# Redesigning a minibinder against ribonuclease HI

The target was ribonuclease HI from Methanomassiliicoccales.

Target sequence: MGLITYDIPESMKFQLFTDGGSRGNPGDSAYAYIIRDQEGREIASGSNYLGVMTNNEAEYHGLLAGLKEVQSRGGTEVEVFMDSELVIKQLKGQYRVKAANLAPLNKEAVDILSGMRTAKVTHVRREHEVIVKADALVNWTLDQHNLARQLRR

Starting binder sequence: SKALREAFKRKVQRDFGDFSKAIEDFLDMVEGNDNASEEDKKIHKKLSKELKEMRKAFREFIKLLD

Co-folded model of the target and the binder:
Amino acid sequence: MGLITYDIPESMKFQLFTDGGSRGNPGDSAYAYIIRDQEGREIASGSNYLGVMTNNEAEYHGLLAGLKEVQSRGGTEVEVFMDSELVIKQLKGQYRVKAANLAPLNKEAVDILSGMRTAKVTHVRREHEVIVKADALVNWTLDQHNLARQLRR
Amino acid sequence: SKALREAFKRKVQRDFGDFSKAIEDFLDMVEGNDNASEEDKKIHKKLSKELKEMRKAFREFIKLLD
């Protein structure tokens, strides 16, 4: 049992939760991310409308936006949580990414993750409490976009 | 009513999105698997065609709700 705890350096470890969705697939799409520190406190979130694309494109855009936010905050260690089994398996190299719309997104995400001191990607169920929050942000973003479109008519 | 149609449209777009995503994920996994069986490749080809037709039909269905 170690007794020396006084000068433990702060870790730049973050948890990144991302989600993306498309209404109709393809259709109006948005992403969201939520970033927690190592104590589980939410320290950032973001969401944006993406235009018309597929669900999996939206998932990758959310991942990329979240990873770039982690980088901008000085993160050197990241654990990524996503509801997408496909994207997680592609990030782990279990499947090659041959779809032309996904390959460059996958390459960019892998490049960012490989530059981290440590990176872990984890599939979580859509009922995970933070993923539920990310999904709500996606739906809110899409609802705001649709409302703005309707009001312009 | 337009409000009823918009609510229904939103629901079916979400549900069809989820359904079609499951299909796309299977198709992408087969395409990205160097060891995919010939049966999987045959299913991939047929299912890709059927998904395209389902999307076309879904777009026409959504037009009825506009």
């Amino acid at each position: 049992m170690g007794l020396i705890t006084y000068d433990i350096p702060e870790s730049m470890k973050f948890q990144l939760f991302t989600d993306g969705g498309s209404r109709g697939n393809p259709g109006d799409s948005a992403y969201a991310y939520i970033i927690r520190d190592q104590e589980g406190r939410e320290i950032a979130s973001g969401s944006n409308y993406l235009g018309v694309m597929t669900n999996n494109e939206a998932e990758y855009h959310g991942l990329l936006a979240g990873l770039k936010e982690v980088q901008s905050r000085g993160g050197t260690e990241v654990e990524v949580f996503m509801d997408s089994e496909l994207v997680i398996k592609q990030l782990k190299g279990q499947y090659r990414v041959k779809a032309a719309n996904l390959a460059p997104l996958n390459k960019e995400a892998v490049d960012i993750l490989s530059g981290m001191r440590t990176a872990k990607v984890t599939h979580v169920r859509r009922e995970h409490e933070v993923i539920v929050k990310a999904d709500a942000l996606v739906n809110w973003t899409l609802d705001q976009h649709n409302l703005a479109r309707q009001l312009r008519r | 009513s337009k409000a009823l149609r918009e609510a229904f449209k939103r629901k079916v777009q979400r549900d069809f999105g989820d359904f079609s995503k499951a299909i796309e994920d299977f198709l992408d996994m087969v395409e990205g698997n160097d060891n995919a069986s010939e049966e999987d490749k045959k299913i991939h080809k047929k299912l890709s065609k059927e998904l395209k037709e389902m999307r076309k039909a879904f777009r026409e269905f959504i037009k009825l709700l506009d």

None of these binders was made or assayed; every structure and binding effect is a prediction.

## Step 1: R10N/E24Y

With R10N/E24Y, predicted affinity decreased relative to the starting design, our reference. Both positions lay in the binder's first helix. Arg10 had formed a salt bridge with target Asp143 and packed against target Arg23 despite their like charges, while Glu24 hydrogen-bonded to target Asn25. The variant could not be placed reliably, but neutral asparagine cannot form that salt bridge, a plausible cost.

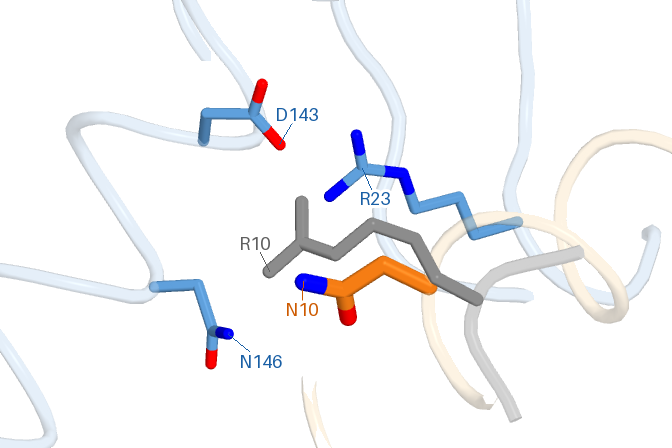
R10N near target Arg23, Asp143 and Asn146, with the old side chain gray, the new one orange and target residues blue. In every panel, a dashed line is a polar contact in that particular model; the description keeps to bonds found in a majority of the models.

## Step 2: K21Y/R55S

K21Y/R55S made the modelled interaction much weaker. Binder Lys21, in helix 1, had rested against target Asn55 and hydrogen-bonded to Asn56. Binder Arg55, in helix 2, had bonded to the backbone of target Asn25 and lain against Pro26. No dependable pose emerged; perhaps serine was too short, or tyrosine too rigid, to replace these long, flexible hydrogen-bond donors.

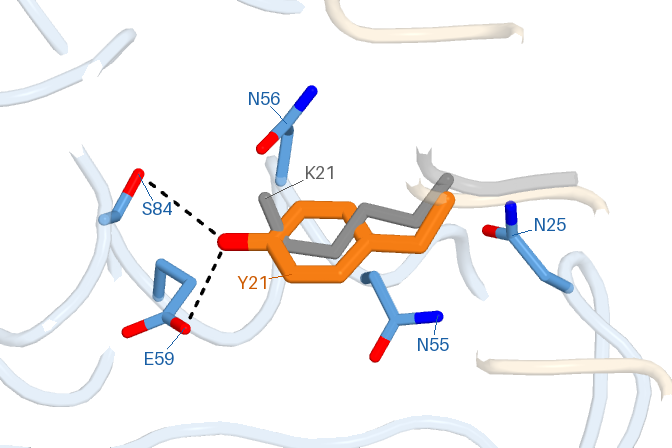
K21Y near target Asn55, Asn56 and Glu59.

## Step 3: E24N/D28R

E24N/D28R was far inferior by the score. In the reference, these helix 1 residues met target Asn25 and Leu86, respectively. The variant's position was uncertain, so we can only suppose that the shorter asparagine missed its hydrogen bond, or that a long, charged arginine sat poorly beside leucine.

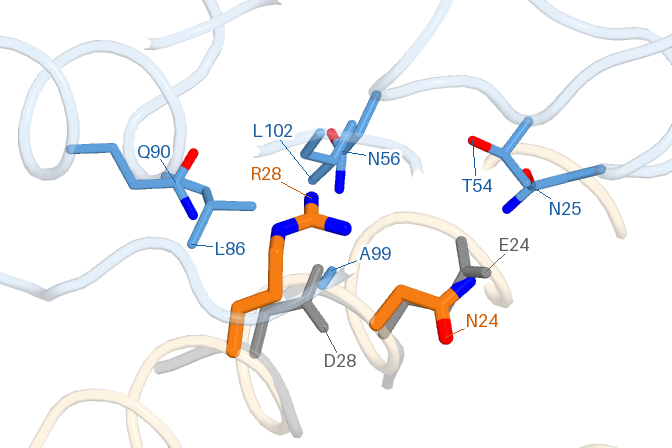
D28R and E24N, overlaid on the earlier design's pose, near target Asn25, Asn56 and Leu86.

## Step 4: F16K/R55E

Predicted affinity fell sharply with F16K/R55E, and no trustworthy complex formed. Binder Phe16, in helix 1, had only grazed target Gly24, so any cost there may have come from the binder's own packing. Glutamate at binder position 55 could not donate arginine's hydrogen bond to the target backbone.

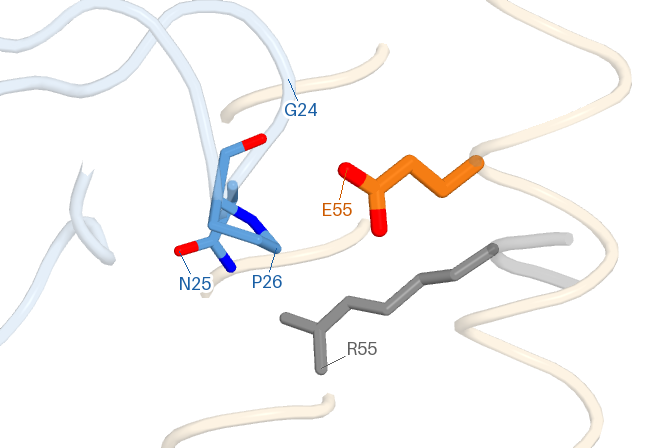
R55E near target Gly24, Asn25 and Pro26.

## Step 5: S20N/G32Y

The modelled interaction became far weaker with S20N/G32Y. Binder Ser20 had hydrogen-bonded to target Asn25, and Gly32, at the end of helix 1, had bonded backbone to backbone with target Arg96. Both mutations enlarged small residues and may have caused crowding, though the pose was too uncertain to show it.

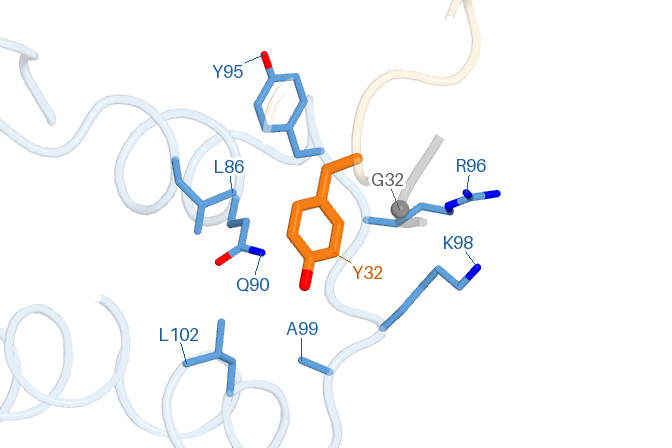
G32Y near target Tyr95, Arg96 and Lys98.

## Step 6: Q13S/R55F

Q13S/R55F lowered predicted affinity greatly, leaving the binding mode unresolved. Binder Gln13, in helix 1, had leaned on target Arg23 and shared a backbone hydrogen bond with Gly24. Serine offers less packing surface. Phenylalanine at binder position 55 might suit target Pro26, but its ring cannot donate the hydrogen bond to Asn25.

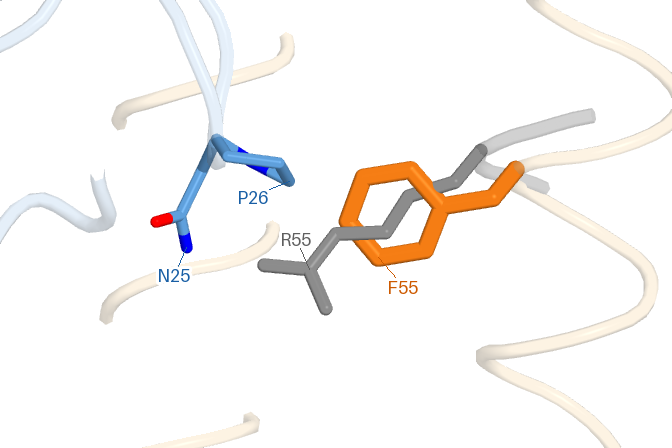
R55F near target Asn25 and Pro26.

## Step 7: L27A/K46E

L27A/K46E was inferior by the score. Neither binder position, 27 in helix 1 or 46 in helix 2, touched the target consistently before or after. Yet binder Glu31 lost its packing against target Lys98, suggesting an indirect effect, perhaps through the arrangement of the helices.

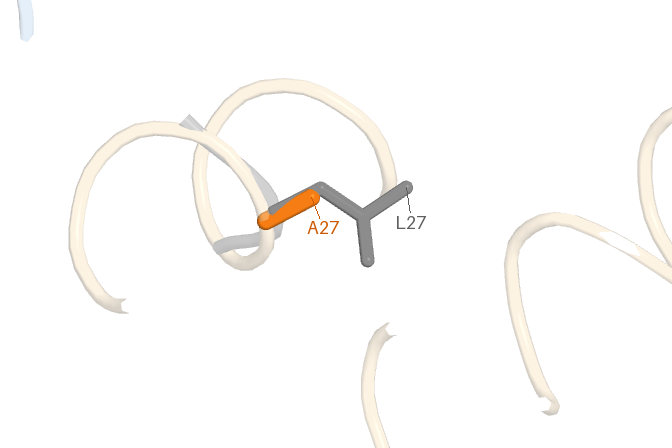
L27A, with no target residue near enough to be drawn.

## Step 8: E24R/D25N

E24R/D25N brought a large decrease in predicted affinity. Midway along helix 1, Glu24 had bonded to target Asn25, while Asp25 bonded to Asn56 and packed against Leu86. Reversing one charge and removing its neighbour may have upset this polar patch, but there was no reliable pose to inspect.

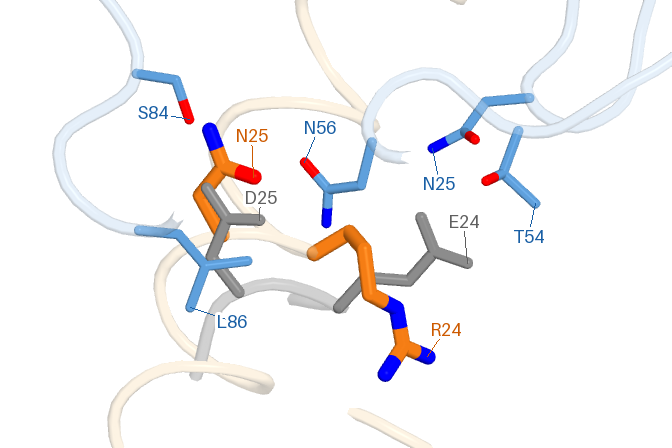
E24R and D25N near target Asn25, Asn56 and Leu86.

## Step 9: E24S/R55H

With E24S/R55H, the modelled interaction weakened and the binder's placement became doubtful. The original residues, one on each helix, had both hydrogen-bonded to target Asn25. Their replacements were still polar but shorter, so reach may have been the problem.

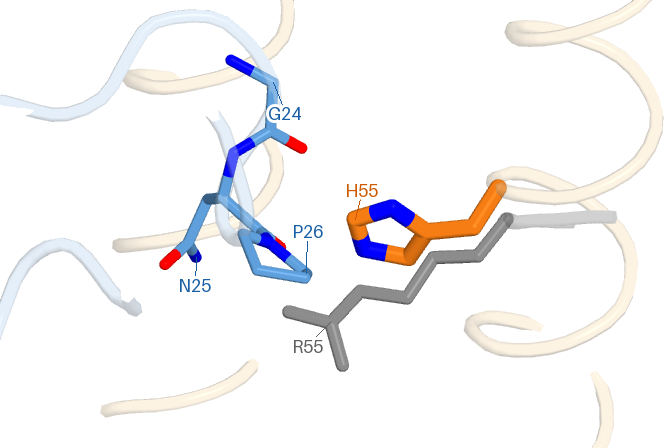
R55H near target Gly24, Asn25 and Pro26.

## Step 10: R10K/N33P

R10K/N33P decreased predicted affinity. Lysine kept the charge that paired with target Asp143, but lacked arginine's flat end for packing on Arg23. Proline constrained the binder's loop, where Asn33 had rested on target Tyr95. Without a credible pose, either mutation could have been responsible.

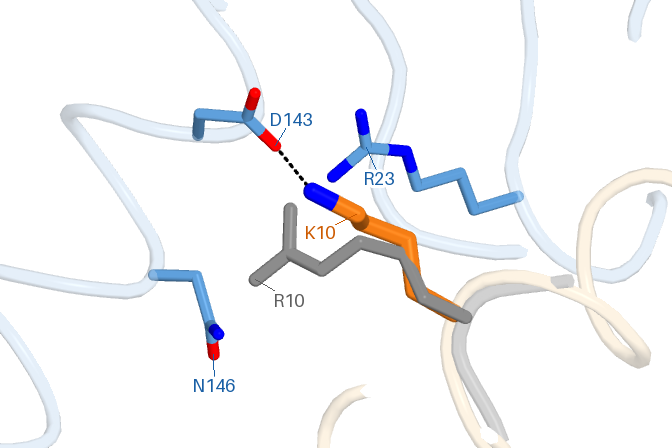
R10K near target Arg23, Asp143 and Asn146.

## Step 11: M29W/R55E

By the score, M29W/R55E was greatly inferior. Binder Met29, late in helix 1, had nestled against target Leu86 and Tyr95, where tryptophan may have been too bulky. However, the pose was unreliable, and losing binder Arg55's bond to target Asn25 offered another explanation.

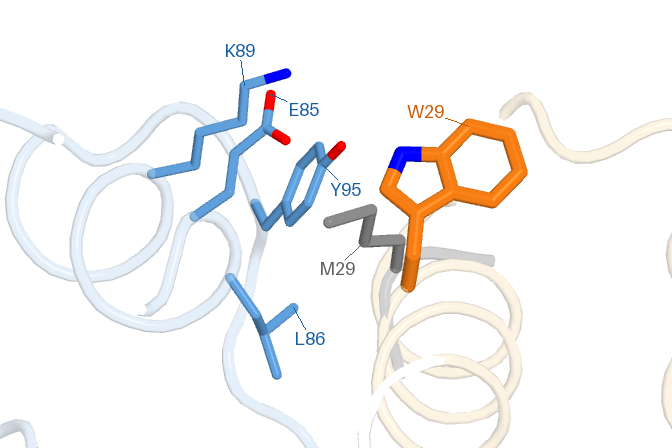
M29W near target Leu86, Lys89 and Tyr95.

## Step 12: E6D/D34Y

E6D/D34Y left predicted affinity essentially unchanged, and the reference stayed. Binder position 6, early in helix 1, brushed target Gln150 with either residue. In the loop, Tyr34 packed against target Arg96 in place of Asp34's salt bridge, and binder Asn33 gained a backbone hydrogen bond to that arginine. The gains and losses may have balanced.

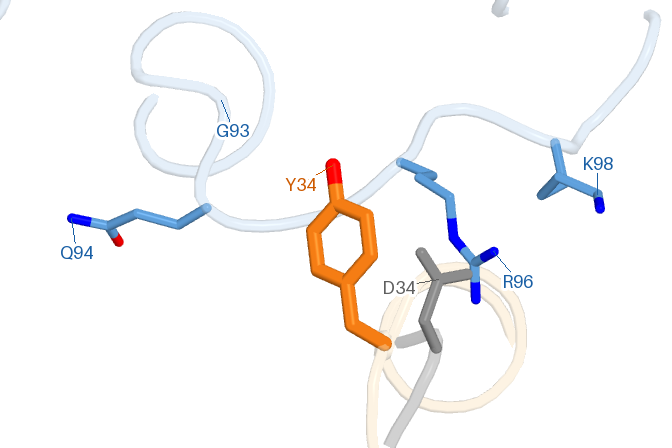
D34Y near target Gln94, Arg96 and Lys98.

## Step 13: D25E/N33Q

The modelled interaction weakened greatly with D25E/N33Q. Each mutation kept the functional group but added one carbon. Binder Asp25 had met target Asn56 and Leu86, and Asn33 had met Tyr95. No convincing pose remained, hinting that length mattered at one or both sites.

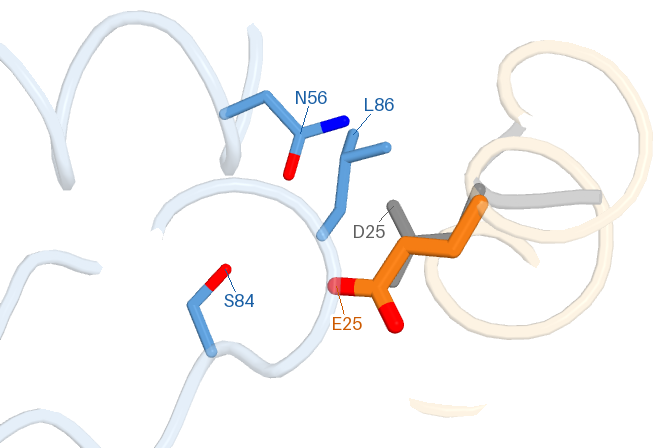
D25E near target Asn56, Ser84 and Leu86.

## Step 14: N33D/I43L

N33D/I43L was superior by the score and became the reference. Asp33, in the binder's loop, packed on target Tyr95 just as asparagine had, and position 43, in helix 2, still made no lasting target contact. The contacts did not explain the gain. A negative charge near target Arg96, or leucine's greater preference for helices, might have helped.

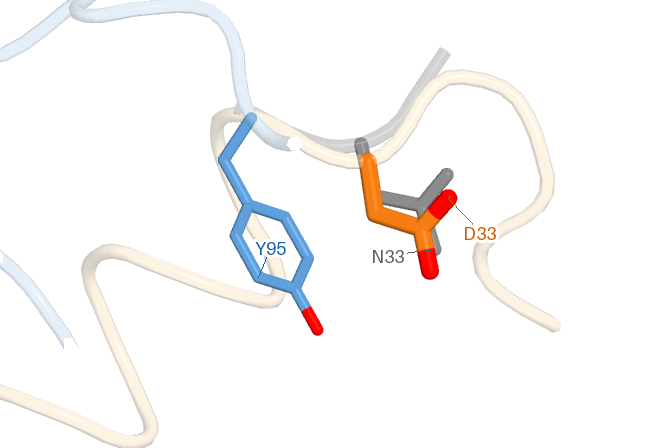
N33D beside target Tyr95.

## Step 15: D28Y/D34W

Adding D28Y/D34W increased predicted affinity, and both mutations entered the reference. In helix 1, Asp28 had packed only on target Leu86; Tyr28 also reached Ala99 and Leu102 and hydrogen-bonded to Asn101. An aromatic ring plausibly suited this largely nonpolar patch better than a carboxylate. In the loop, Trp34 traded the salt bridge for packing on target Tyr95 and Arg96, so the credit could not be divided.

Elsewhere, binder Glu24 switched its hydrogen bond from target Asn25 to Asn56, Asp33 gained a backbone bond to Arg96, and Gly17 lost its backbone bonds to target Asn25 and Asn55.

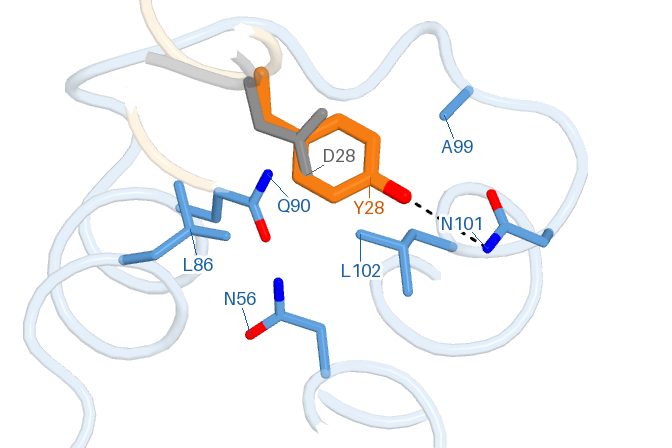
D28Y near target Leu86, Ala99, Asn101 and Leu102.

## Step 16: G17S/W34D

G17S/W34D made the modelled interaction stronger than the reference's, and both mutations were kept. Binder Gly17, in helix 1, had been only skimming target Asn25. Ser17 hydrogen-bonded to the backbone of target Ser22, Gly24 and Asn25, and restored the backbone bond to Asn55. A small hydroxyl seemed well matched to those exposed backbone groups.

Binder Asp34 recovered its salt bridge with target Arg96, while Asp33 lost its backbone bond there and Glu31 gained one to target Lys98. Serine's separate contribution remained unknown, but tryptophan was evidently dispensable here.

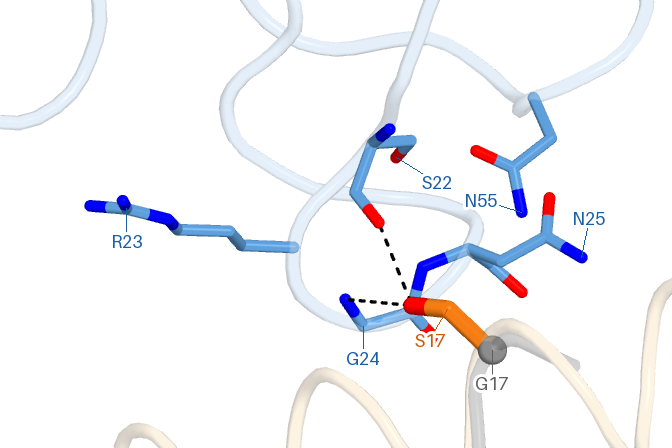
G17S near target Ser22, Gly24, Asn25 and Asn55.

## The resulting design

The best design came from step 16 and carried G17S/D28Y/N33D/I43L. It was far superior to the start by the score, with a confidently predicted interface.

Final binder sequence: SKALREAFKRKVQRDFSDFSKAIEDFLYMVEGDDNASEEDKKLHKKLSKELKEMRKAFREFIKLLD

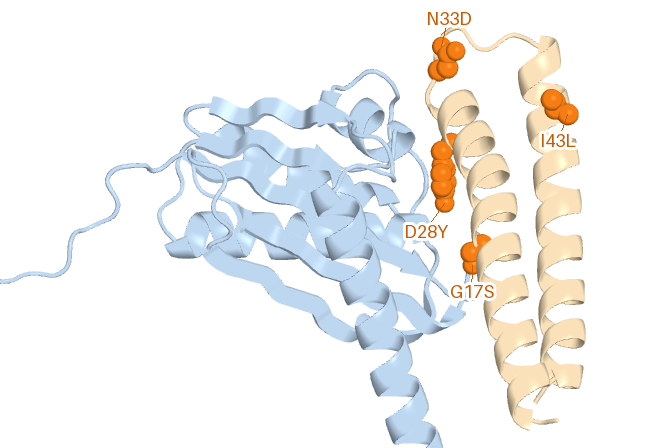
The final complex, with the target pale blue, the binder pale orange and side chains that differ from the start as orange spheres.

## What this target wants

The predictions favored an interface carried mainly by the binder's first helix. At its early end, binder Arg10, Arg14 and Asp18 formed salt bridges with target Asp143, Asp135 and Arg126, respectively, and Gln13 packed on Arg23.

The middle favored hydrogen-bonding side chains of suitable reach: small serines at binder positions 17 and 20 against the target's Ser22–Asn25 stretch, and Lys21, Glu24 and Asp25 around target Asn56. From helix 2, Arg55 reached target Asn25 and Pro26.

The far end favored nonpolar packing, with binder Tyr28 on target Leu86, Ala99 and Leu102, and Met29 on Leu86 and Tyr95. Beyond them, binder Gly32 bonded to the backbone of target Arg96, and Asp33 rested on Tyr95. Position 34 accepted either an acid or an aromatic ring against Arg96.

The predictions argued against replacing binder Arg10, Glu24, Asp25 or Arg55, against proline or glutamine at 33, and against large aromatics at 21, 29 or 32. Because mutations always came in pairs, these cautions remained inferences about each position.